Interviewer: The target is mitochondrial import receptor subunit tom-20 from leotiomyceta: MSQVAKGEALCADGSSNVDAALAFYKALKVYPQPKDLIAIYDRTVPKDVIEILAEMIALDSSLKLGSAASDAGMDSQNVE

The starting antibody Fv, numbered sequentially along each chain, is: VH: QVQLKQSDAELVKPGASVKISCKASGYTSTYAITHWVKQKPEQGLDWIGYISMYSGVAKYNEKFKDKVTLTADKSSSTASMHLNSLTSEDSAVYFCKRLEAEDEYWGQGTTLTVSS VL: DILMTQSHKFMSTSVGDRVSITCKASQDISDSVAWYQQKPGRSPKVLIYSASTRYTGVPDRFTGSGSGTDFTLTISNVQSEDLTDYFCQQGYSYPFTFGVGTKLELK

Computed backbone of the complex, before any changes:
């Protein structure tokens, strides 16, 4: 099962927003165009999960995301 | 672009079940989320839930979890909503809304009338 | 559930006016608000998401503002086609609740 599908299942379950955010975070780290994935998350994932994901991204200096993460409160660069 | 076509209006008896469909046509994305919304006359909008067209994962508003079952058929790009044990309180217009990346599409609405 | 309160069910205005429609959340929801327009017999249409981001193709006379609990949709230079219903919706947490709506009417 992809990390995106895992994040969706964890969001729907509602038992751990942290685990949902972690699954989405792992998907971003391996996705070829993370900017496109962030645009989807911003419009489909609850903001309380997005806020946790934004903290994970902010702490990971290896992850450079585009402007789409800025709209969700995530710092994103260099994902053109 | 994407167009959403919902199934035709329904007139049904109390206690029956109904399926409302929402078919996407045009150049659709493989990753999409379909939301469902209920609107009674002169009332606001109620969010019913969503289903991922990618994974089939569904989330329900607790208010509707015993009333509604959501399904997705990727091959036909069709989301469906099953409503069971119908009562007059289920009479409403039901909308589907499809999210793809930065785009948002709405179906035309399906009127359900539950009448003895 | 997060309650979204639109305090005015009806508001009267004239073409060319500036009008502000308000929505108050029962808790801090950051900027997680979308604004919808709905004309009679039609499906809703998104105008604003993330409190202030205008959806593609929406005229710039529609402006969203606010954060936390208090949100505003402002329509400058009201047009006759703008005299219809407006709803806010929160996307902060499930269930994604709507306000009851505000109908904008001709004075």
């Amino acid at each position: 099962m992809s990390q995106v599908a895992k994040g969706e299942a964890l969001c729907a379950d509602g038992s751990s927003n942290v685990d949902a955010a972690l699954a989405f975070y792992k998907a971003l780290k391996v996705y070829p165009q993370p900017k496109d994935l962030i645009a989807i998350y911003d419009r489909t994932v609850p903001k309380d999960v997005i806020e946790i994901l934004a903290e994970m991204i902010a702490l990971d200096s290896s992850l450079k995301l585009g402007s789409a993460a800025s709209d969700a409160g995530m710092d994103s660069q260099n994902v053109e | 672009q994407v167009q959403l076509k919902q199934s035709d209006a329904e007139l049904v008896k109390p206690g029956a079940s109904v399926k409302i469909s929402c078919k996407a046509s045009g150049y659709t994305s493989t990753y999409a989320i379909t939301h469902w919304v209920k609107q009674k006359p002169e009332q606001g909008l109620d969010w019913i839930g969503y289903i991922s067209m990618y994974s089939g994962v569904a989330k329900y508003n607790e208010k509707f979890k015993d009333k509604v079952t959501l399904t997705a058929d990727k091959s036909s790009s069709t989301a469906s909503m099953h409503l069971n044990s119908l009562t007059s309180e289920d009479s409403a217009v039901y909308f589907c809304k499809r999210l793809e990346a930065e785009d948002e599409y709405w179906g035309q609405g399906t009127t359900l009338t539950v009448s003895s | 559930d997060i309650l979204m309160t639109q305090s005015h069910k009806f508001m009267s205005t004239s073409v060319g006016d500036r009008v502000s429609i308000t929505c108050k959340a029962s808790q801090d929801i950051s900027d997680s608000v979308a604004w919808y327009q709905q004309k009679p017999g039609r499906s809703p249409k998104v105008l604003i998401y993330s409190a202030s981001t205008r959806y593609t193709g929406v005229p710039d006379r529609f402006t969203g503002s606010g954060s936390g609990t208090d949100f505003t949709l402002t329509i400058s230079n009201v047009q006759s086609e703008d005299l219809t219903d407006y709803f806010c919706q929160q996307g902060y947490s499930y269930p994604f609740t709507f306000g009851v709506g505000t109908k904008l009417e001709l004075k």

Designer: All structures and binding effects here are computed predictions, with no experimental test behind them.

Interviewer: The first step pairs VH Y31->W with VL Y92->P. Is that an upgrade?

Designer: VH Y31 rests against target V4, E8 and I40 and hydrogen-bonds to E8, while VL Y92 pairs its backbone with that of target K47 and D48. It's a large predicted downgrade, so the start remains the working design. The variant has no reliable placement on the target. Proline lacks a backbone NH and could disrupt the pairing, though tryptophan's bulk may also matter.

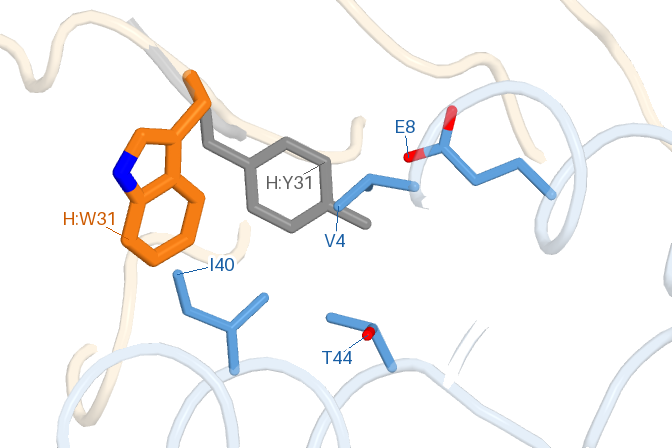
VH Y31->W overlaid on the earlier pose, with the old side chain gray, the new one orange, and target V4, E8, I40 and T44 blue. Dashes in these pictures mark polar contacts in a single prediction; the text goes by what most predictions agree on, which may be fewer bonds.

Interviewer: Do VL S32->E and VL F96->L tend to improve or spoil binding?

Designer: VL S32 grazes target K47, and VL F96 lies against target P46. They're predicted to spoil it badly. No dependable complex emerges, so the cause is uncertain, but leucine may cover the proline less well than a flat ring does.

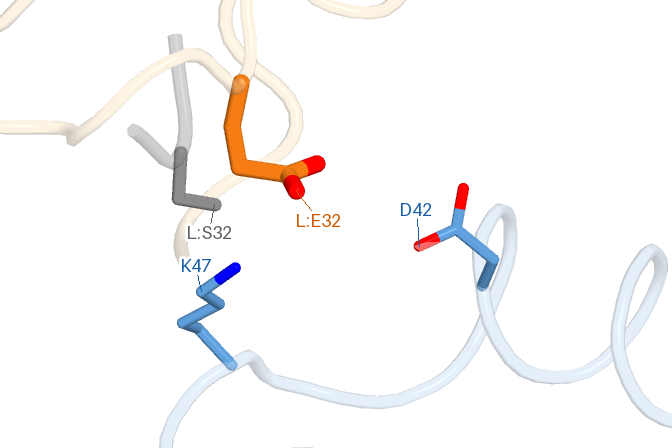
VL S32->E beside target D42 and K47.

Interviewer: Do VH S52->H and VL S30->R make a weaker or stronger partner?

Designer: VH S52 hydrogen-bonds to target E8, and VL S30 brushes target K47 and E51. Much weaker, by prediction, with the new contacts unresolved. Both mutations replace a small residue with a large one, and histidine may not fit where serine meets the glutamate.

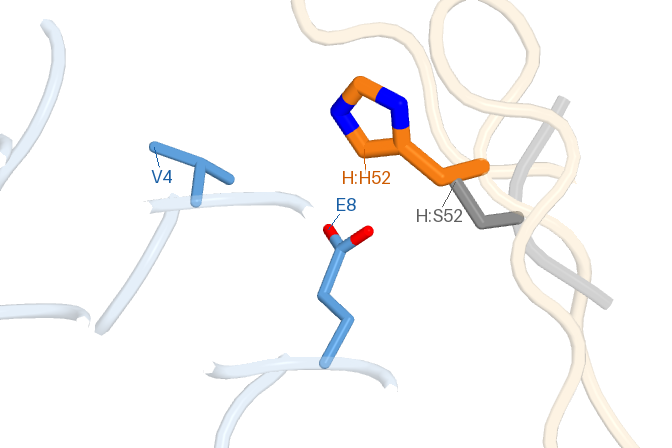
VH S52->H near target V4 and E8.

Interviewer: Is VH S52->K with VH L99->I an upgrade?

Designer: That changes the same partner of target E8, plus a leucine that leans on target T44. It's a steep computed downgrade, without a trustworthy structure. Lysine complements glutamate in charge, but may be too long here. The branched isoleucine could also contribute.

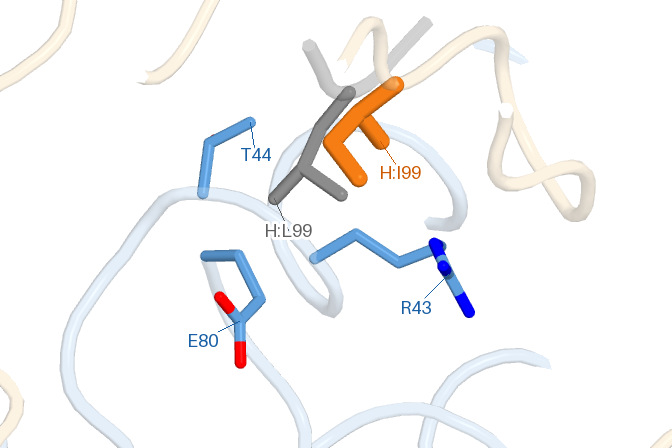
VH L99->I with target R43, T44 and E80.

Interviewer: What do VH Y31->F and VL Y94->L do to binding?

Designer: VH Y31 contacts target V4, E8 and I40, and VL Y94 sits against target P46. The pair is expected to harm binding severely, and the arrangement becomes uncertain. One mutation removes only a hydroxyl, while the other removes an aromatic ring beside the proline. The ring may be the greater loss, but this step cannot separate them.

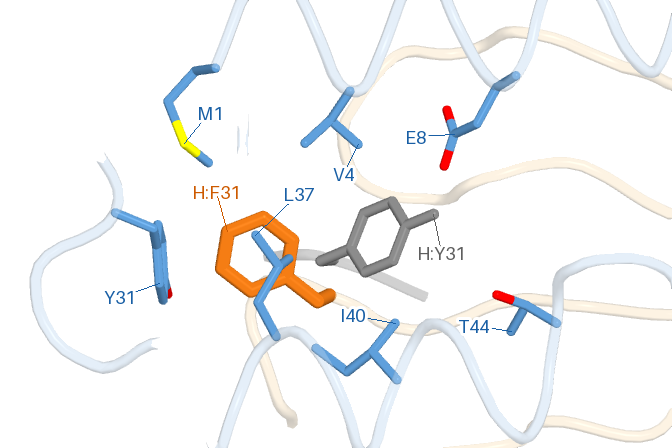
VH Y31->F among target V4, E8, Y31, L37 and I40.

Interviewer: Weaker or stronger with VL Y49->W and VL Y94->R?

Designer: VL Y49, a framework residue, lies against target R43, and VL Y94 meets target P46. Far weaker, the prediction suggests, with no settled binding position. Tryptophan might crowd the target arginine, and a flexible, charged side chain may be a poor cover for proline.

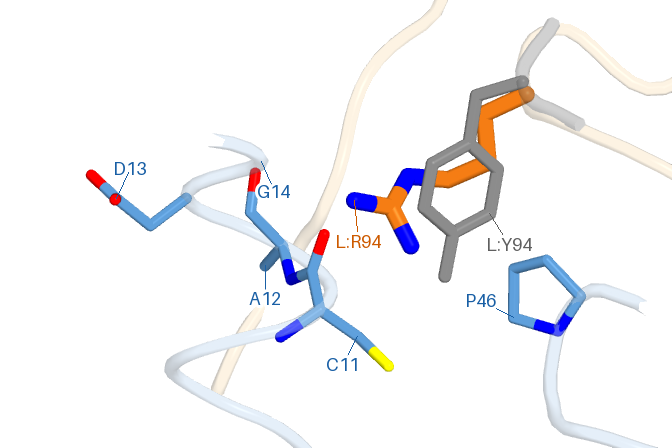
VL Y94->R overlaid on the earlier pose, near target C11, A12, D13 and P46.

Interviewer: Are VH Y54->F and VH S55->R an upgrade?

Designer: In CDR-H2, Y54 hydrogen-bonds to target S2, while S55 touches target A5 and hydrogen-bonds to target E8. No, they're a major predicted downgrade. The new contacts can't be read reliably, but both hydroxyls are gone, and arginine may be too large for the serine's place against the helix.

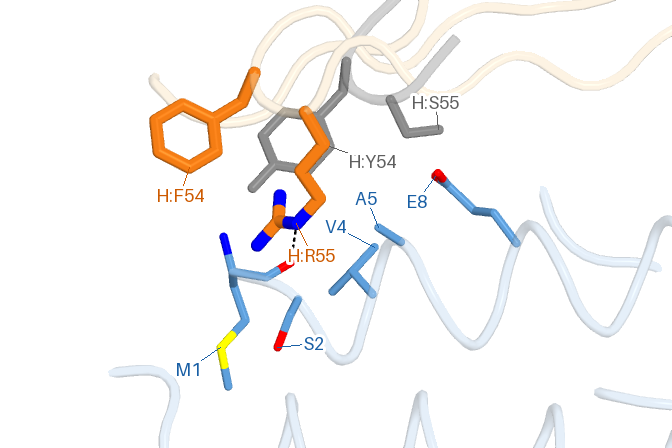
VH Y54->F and VH S55->R near target S2, A5 and E8.

Interviewer: Does VH I33->F with VL Y94->N help or hurt?

Designer: VH I33 rests on target T44, and VL Y94 on target P46. It hurts modeled binding greatly and leaves no convincing complex. Losing the ring at VL 94 is again a plausible cause, although the accompanying mutation prevents a firm assignment.

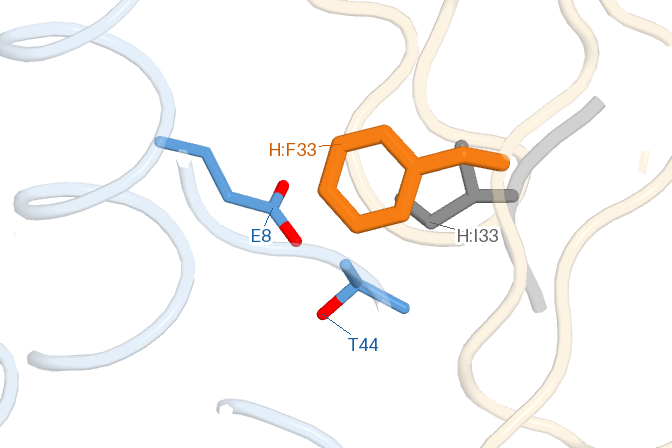
VH I33->F beside target E8 and T44.

Interviewer: Is the variant with VH E102->S and VL Y49->I a weaker or stronger partner?

Designer: Both old residues meet target R43, VH E102 through a backbone hydrogen bond and VL Y49 through packing. Much stronger, it appears from the prediction, and this becomes the working design.

VL I49 still lies against target R43, while VH S102 only skims target A39. Elsewhere, VL Y36 gains a hydrogen bond to target R43 and VH H35 gains one to target T44, although VH K97 now brings a like charge near that arginine. The smaller side chains may let the helix settle between VH and VL, but neither mutation can take the credit alone.

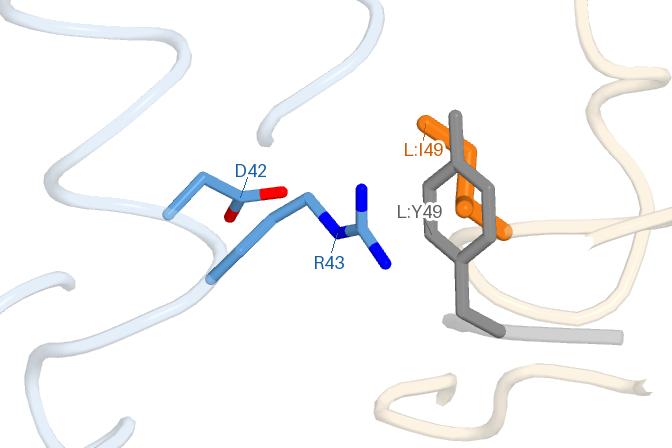
VL Y49->I beside target D42 and R43.

Interviewer: Are VH L99->W and VH E100->W an upgrade over that working design?

Designer: In CDR-H3, L99 now presses against target R43, and E100 lightly contacts target I40. No, the model gives a large downgrade and cannot place the antibody with confidence. Adjacent tryptophans may be more bulk than the loop can accommodate against the helix.

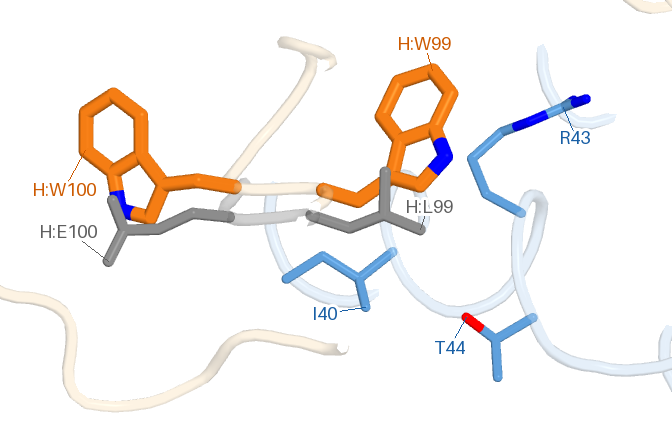
VH L99->W and VH E100->W near target I40, R43 and T44.

Interviewer: Do VH E100->Y and VH S102->Y improve or spoil binding?

Designer: The old residues make only glancing contact, with target I40 and A39 respectively. The pair spoils predicted binding considerably. VH Y100 still hardly reaches target I40, while VH Y102 now sits against target A39. These contacts don't explain the loss.

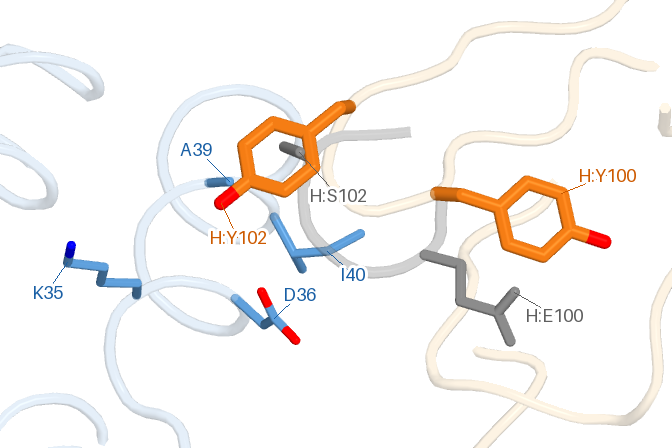
VH E100->Y and VH S102->Y near target D36, A39 and I40.

Interviewer: And VH Y54->V with VL I49->D, weaker or stronger?

Designer: In the working design, VH Y54 touches target M1 and VL I49 touches target R43. Far weaker, as computed, with no clear bound geometry. Aspartate might seem a natural partner for arginine, but it gives up nonpolar surface and may be costly to bury. The valine's share is unknown.

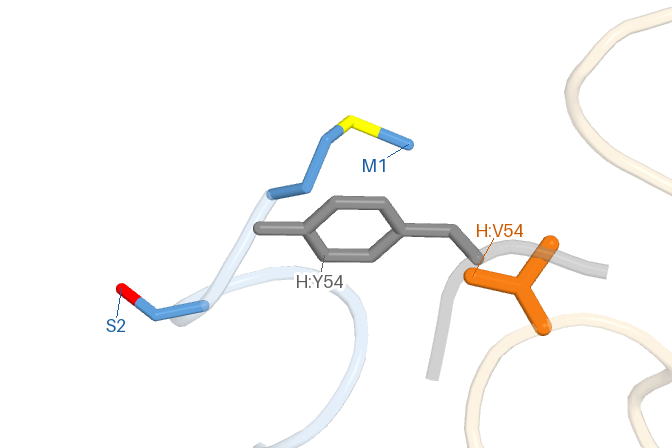
VH Y54->V beside target M1 and S2.

Interviewer: Is VL D31->N with VL Y94->R an upgrade?

Designer: VL D31 forms a salt bridge with target K47. VL Y94 now lies against target C11 and P46 and hydrogen-bonds to the backbone of target T44. It's a severe predicted downgrade, with the placement in doubt. Neutralizing the aspartate and removing the ring could each be costly.

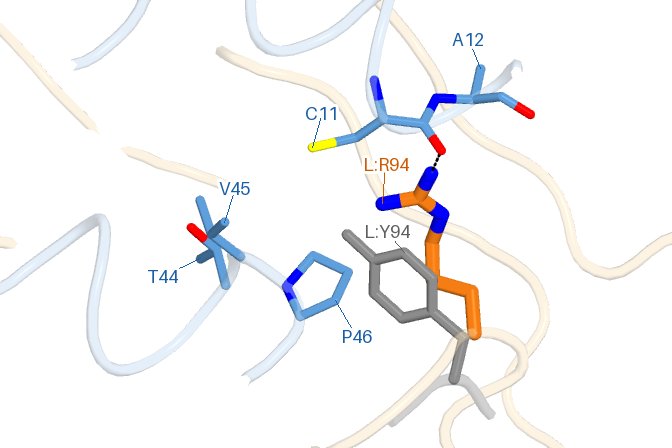
VL Y94->R among target C11, T44 and P46.

Interviewer: How do VH T30->P and VH Y54->P affect binding?

Designer: VH T30 just reaches target Y31, and VH Y54 rests on target M1. They seem neither to improve nor spoil predicted binding, so the working design stays. VH P30 keeps the faint contact, while VH P54 has no consistent partner. The ring's contact with target M1 therefore looks dispensable in this setting.

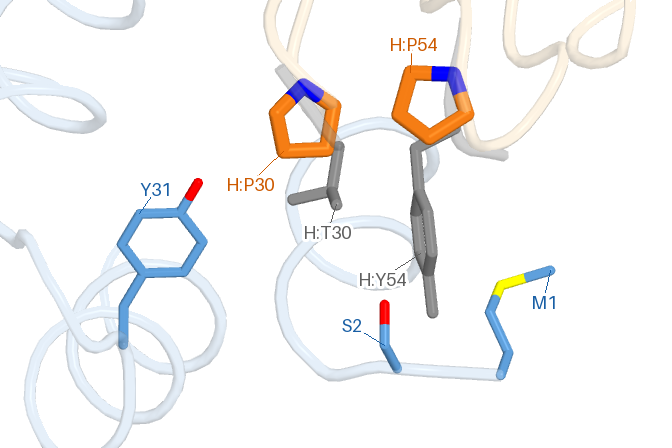
VH T30->P and VH Y54->P with target M1, S2 and Y31.

Interviewer: Do VH S29->V and VL Y94->R give a weaker or stronger partner?

Designer: VH S29 has no lasting contact with the target, whereas VL Y94 engages target C11, T44 and P46. Much weaker is the prediction, again without a dependable complex. Every variant replacing VL Y94 so far fares badly, which points to that tyrosine, though an effect of valine on CDR-H1 can't be excluded.

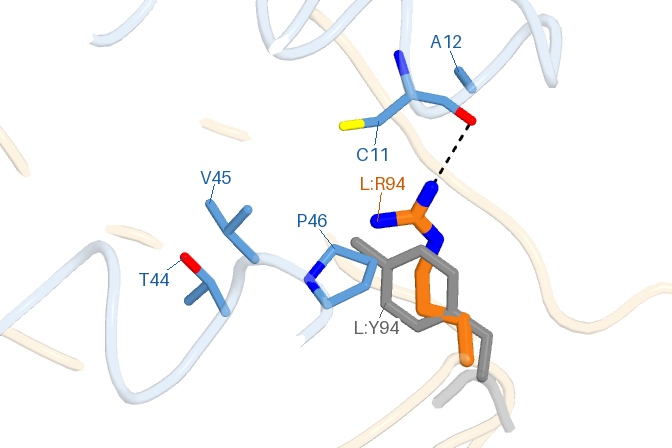
VL Y94->R near target C11, A12, T44 and P46.

Interviewer: Are VH I33->Y and VH A101->G an upgrade?

Designer: VH I33 contacts target I40 and T44, and VH A101 contacts target D36. Yes, it's a predicted upgrade, and both mutations join the working design.

VH Y33 keeps the isoleucine's contacts and also reaches target E8, lying against it and forming a hydrogen bond. VH G101 only brushes target A39, I40 and R43. Nearby, VH Y31 leaves target E8 and meets target Y31, VH Y54 engages target S2 and A5, and VH H35 loses its bond to target T44. Tyrosine plausibly helps by spanning two helices with a ring and a polar tip, though glycine may also let CDR-H3 adjust.

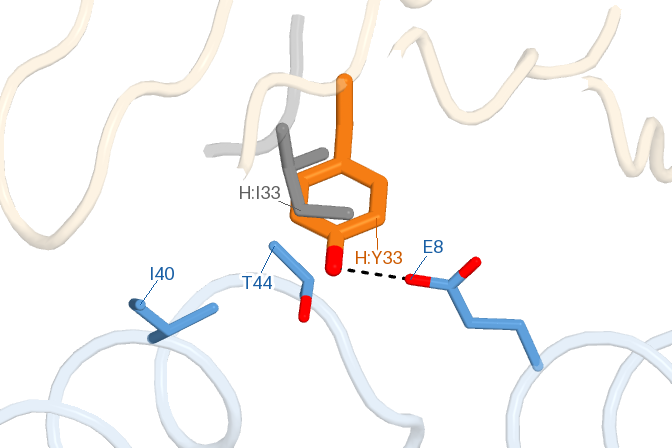
VH I33->Y with target E8, I40 and T44.

Interviewer: Would VH Y33->E and VL Y94->L improve or spoil binding?

Designer: VH Y33 spans target E8, I40 and T44, and VL Y94 covers target C11 and P46. They're expected to spoil it greatly, leaving no credible arrangement. The new glutamate could repel target E8, and both sites lose an aromatic surface.

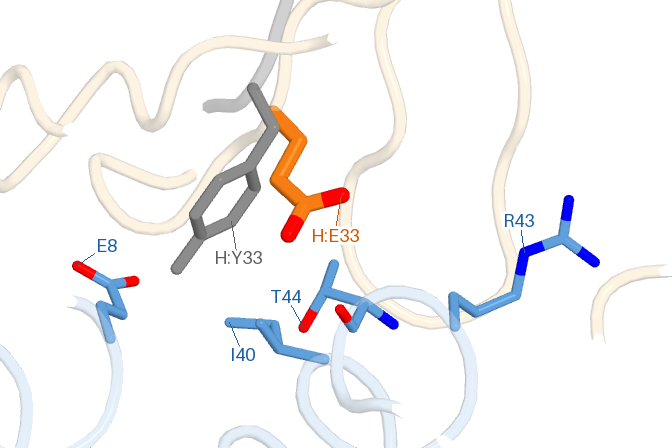
VH Y33->E near target E8, I40, R43 and T44.

Interviewer: Is the variant with VH Y31->F and VL S93->K weaker or stronger?

Designer: VH Y31 now nestles among target V4, Y31, L37 and I40, while VL S93 grazes target P46 and D48. Stronger, according to the prediction, so both are carried forward.

Each new residue keeps its predecessor's contacts, and VH S102 gains a backbone hydrogen bond to target R43. With VH 31 no longer bonding to target E8, phenylalanine may better suit this largely nonpolar patch. Lysine could add attraction to target D48, although no salt bridge appears. VH Y31->F fares badly in the earlier step, but there both the background and the accompanying mutation differ.

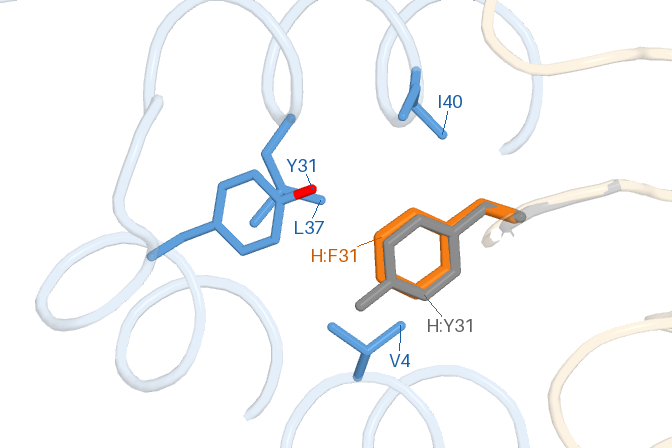
VH Y31->F among target V4, Y31, L37 and I40.

Interviewer: Which design comes out best overall?

Designer: This working design, which is predicted to bind far better than the start and has a confidently modeled interface. It carries VH Y31->F, I33->Y, A101->G and E102->S, with VL Y49->I and S93->K.

Its sequence is: VH: QVQLKQSDAELVKPGASVKISCKASGYTSTFAYTHWVKQKPEQGLDWIGYISMYSGVAKYNEKFKDKVTLTADKSSSTASMHLNSLTSEDSAVYFCKRLEGSDEYWGQGTTLTVSS VL: DILMTQSHKFMSTSVGDRVSITCKASQDISDSVAWYQQKPGRSPKVLIISASTRYTGVPDRFTGSGSGTDFTLTISNVQSEDLTDYFCQQGYKYPFTFGVGTKLELK

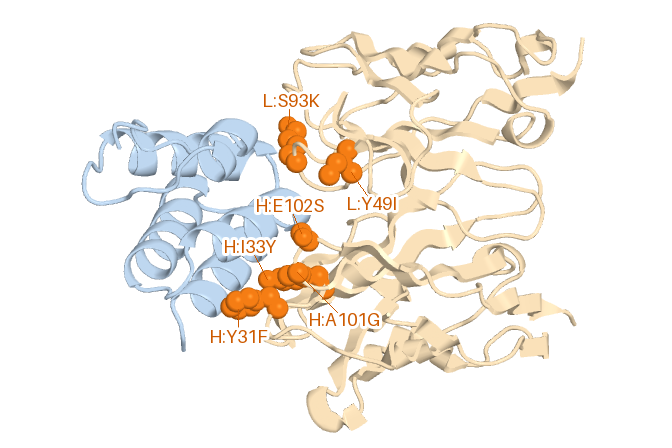
The whole final complex, with the target pale blue, the binder pale orange, and side chains that differ from the start as orange spheres.

Interviewer: What does this target want from a binder?

Designer: The predictions favor an aromatic ring at VH 31 against target V4, Y31, L37 and I40, and hydroxyls around target E8, supplied by VH Y33, S52 and S55. Around target R43, they favor aliphatic packing from VL I49 and VH L99, a salt bridge from VH E104, and small residues at VH 101 and 102. They also favor keeping the rings of VL Y94 and F96 on target P46, the acidic VL D31 beside target K47, and the backbone pairing of VL G91 and Y92 along target K47 and D48.

They disfavor replacing VL Y94, enlarging the CDR-H2 serines, loading CDR-H3 with aromatics, placing acids at VH 33 or VL 49, and putting proline at VL 92. Because every step changes two residues, each preference for a single position remains an inference.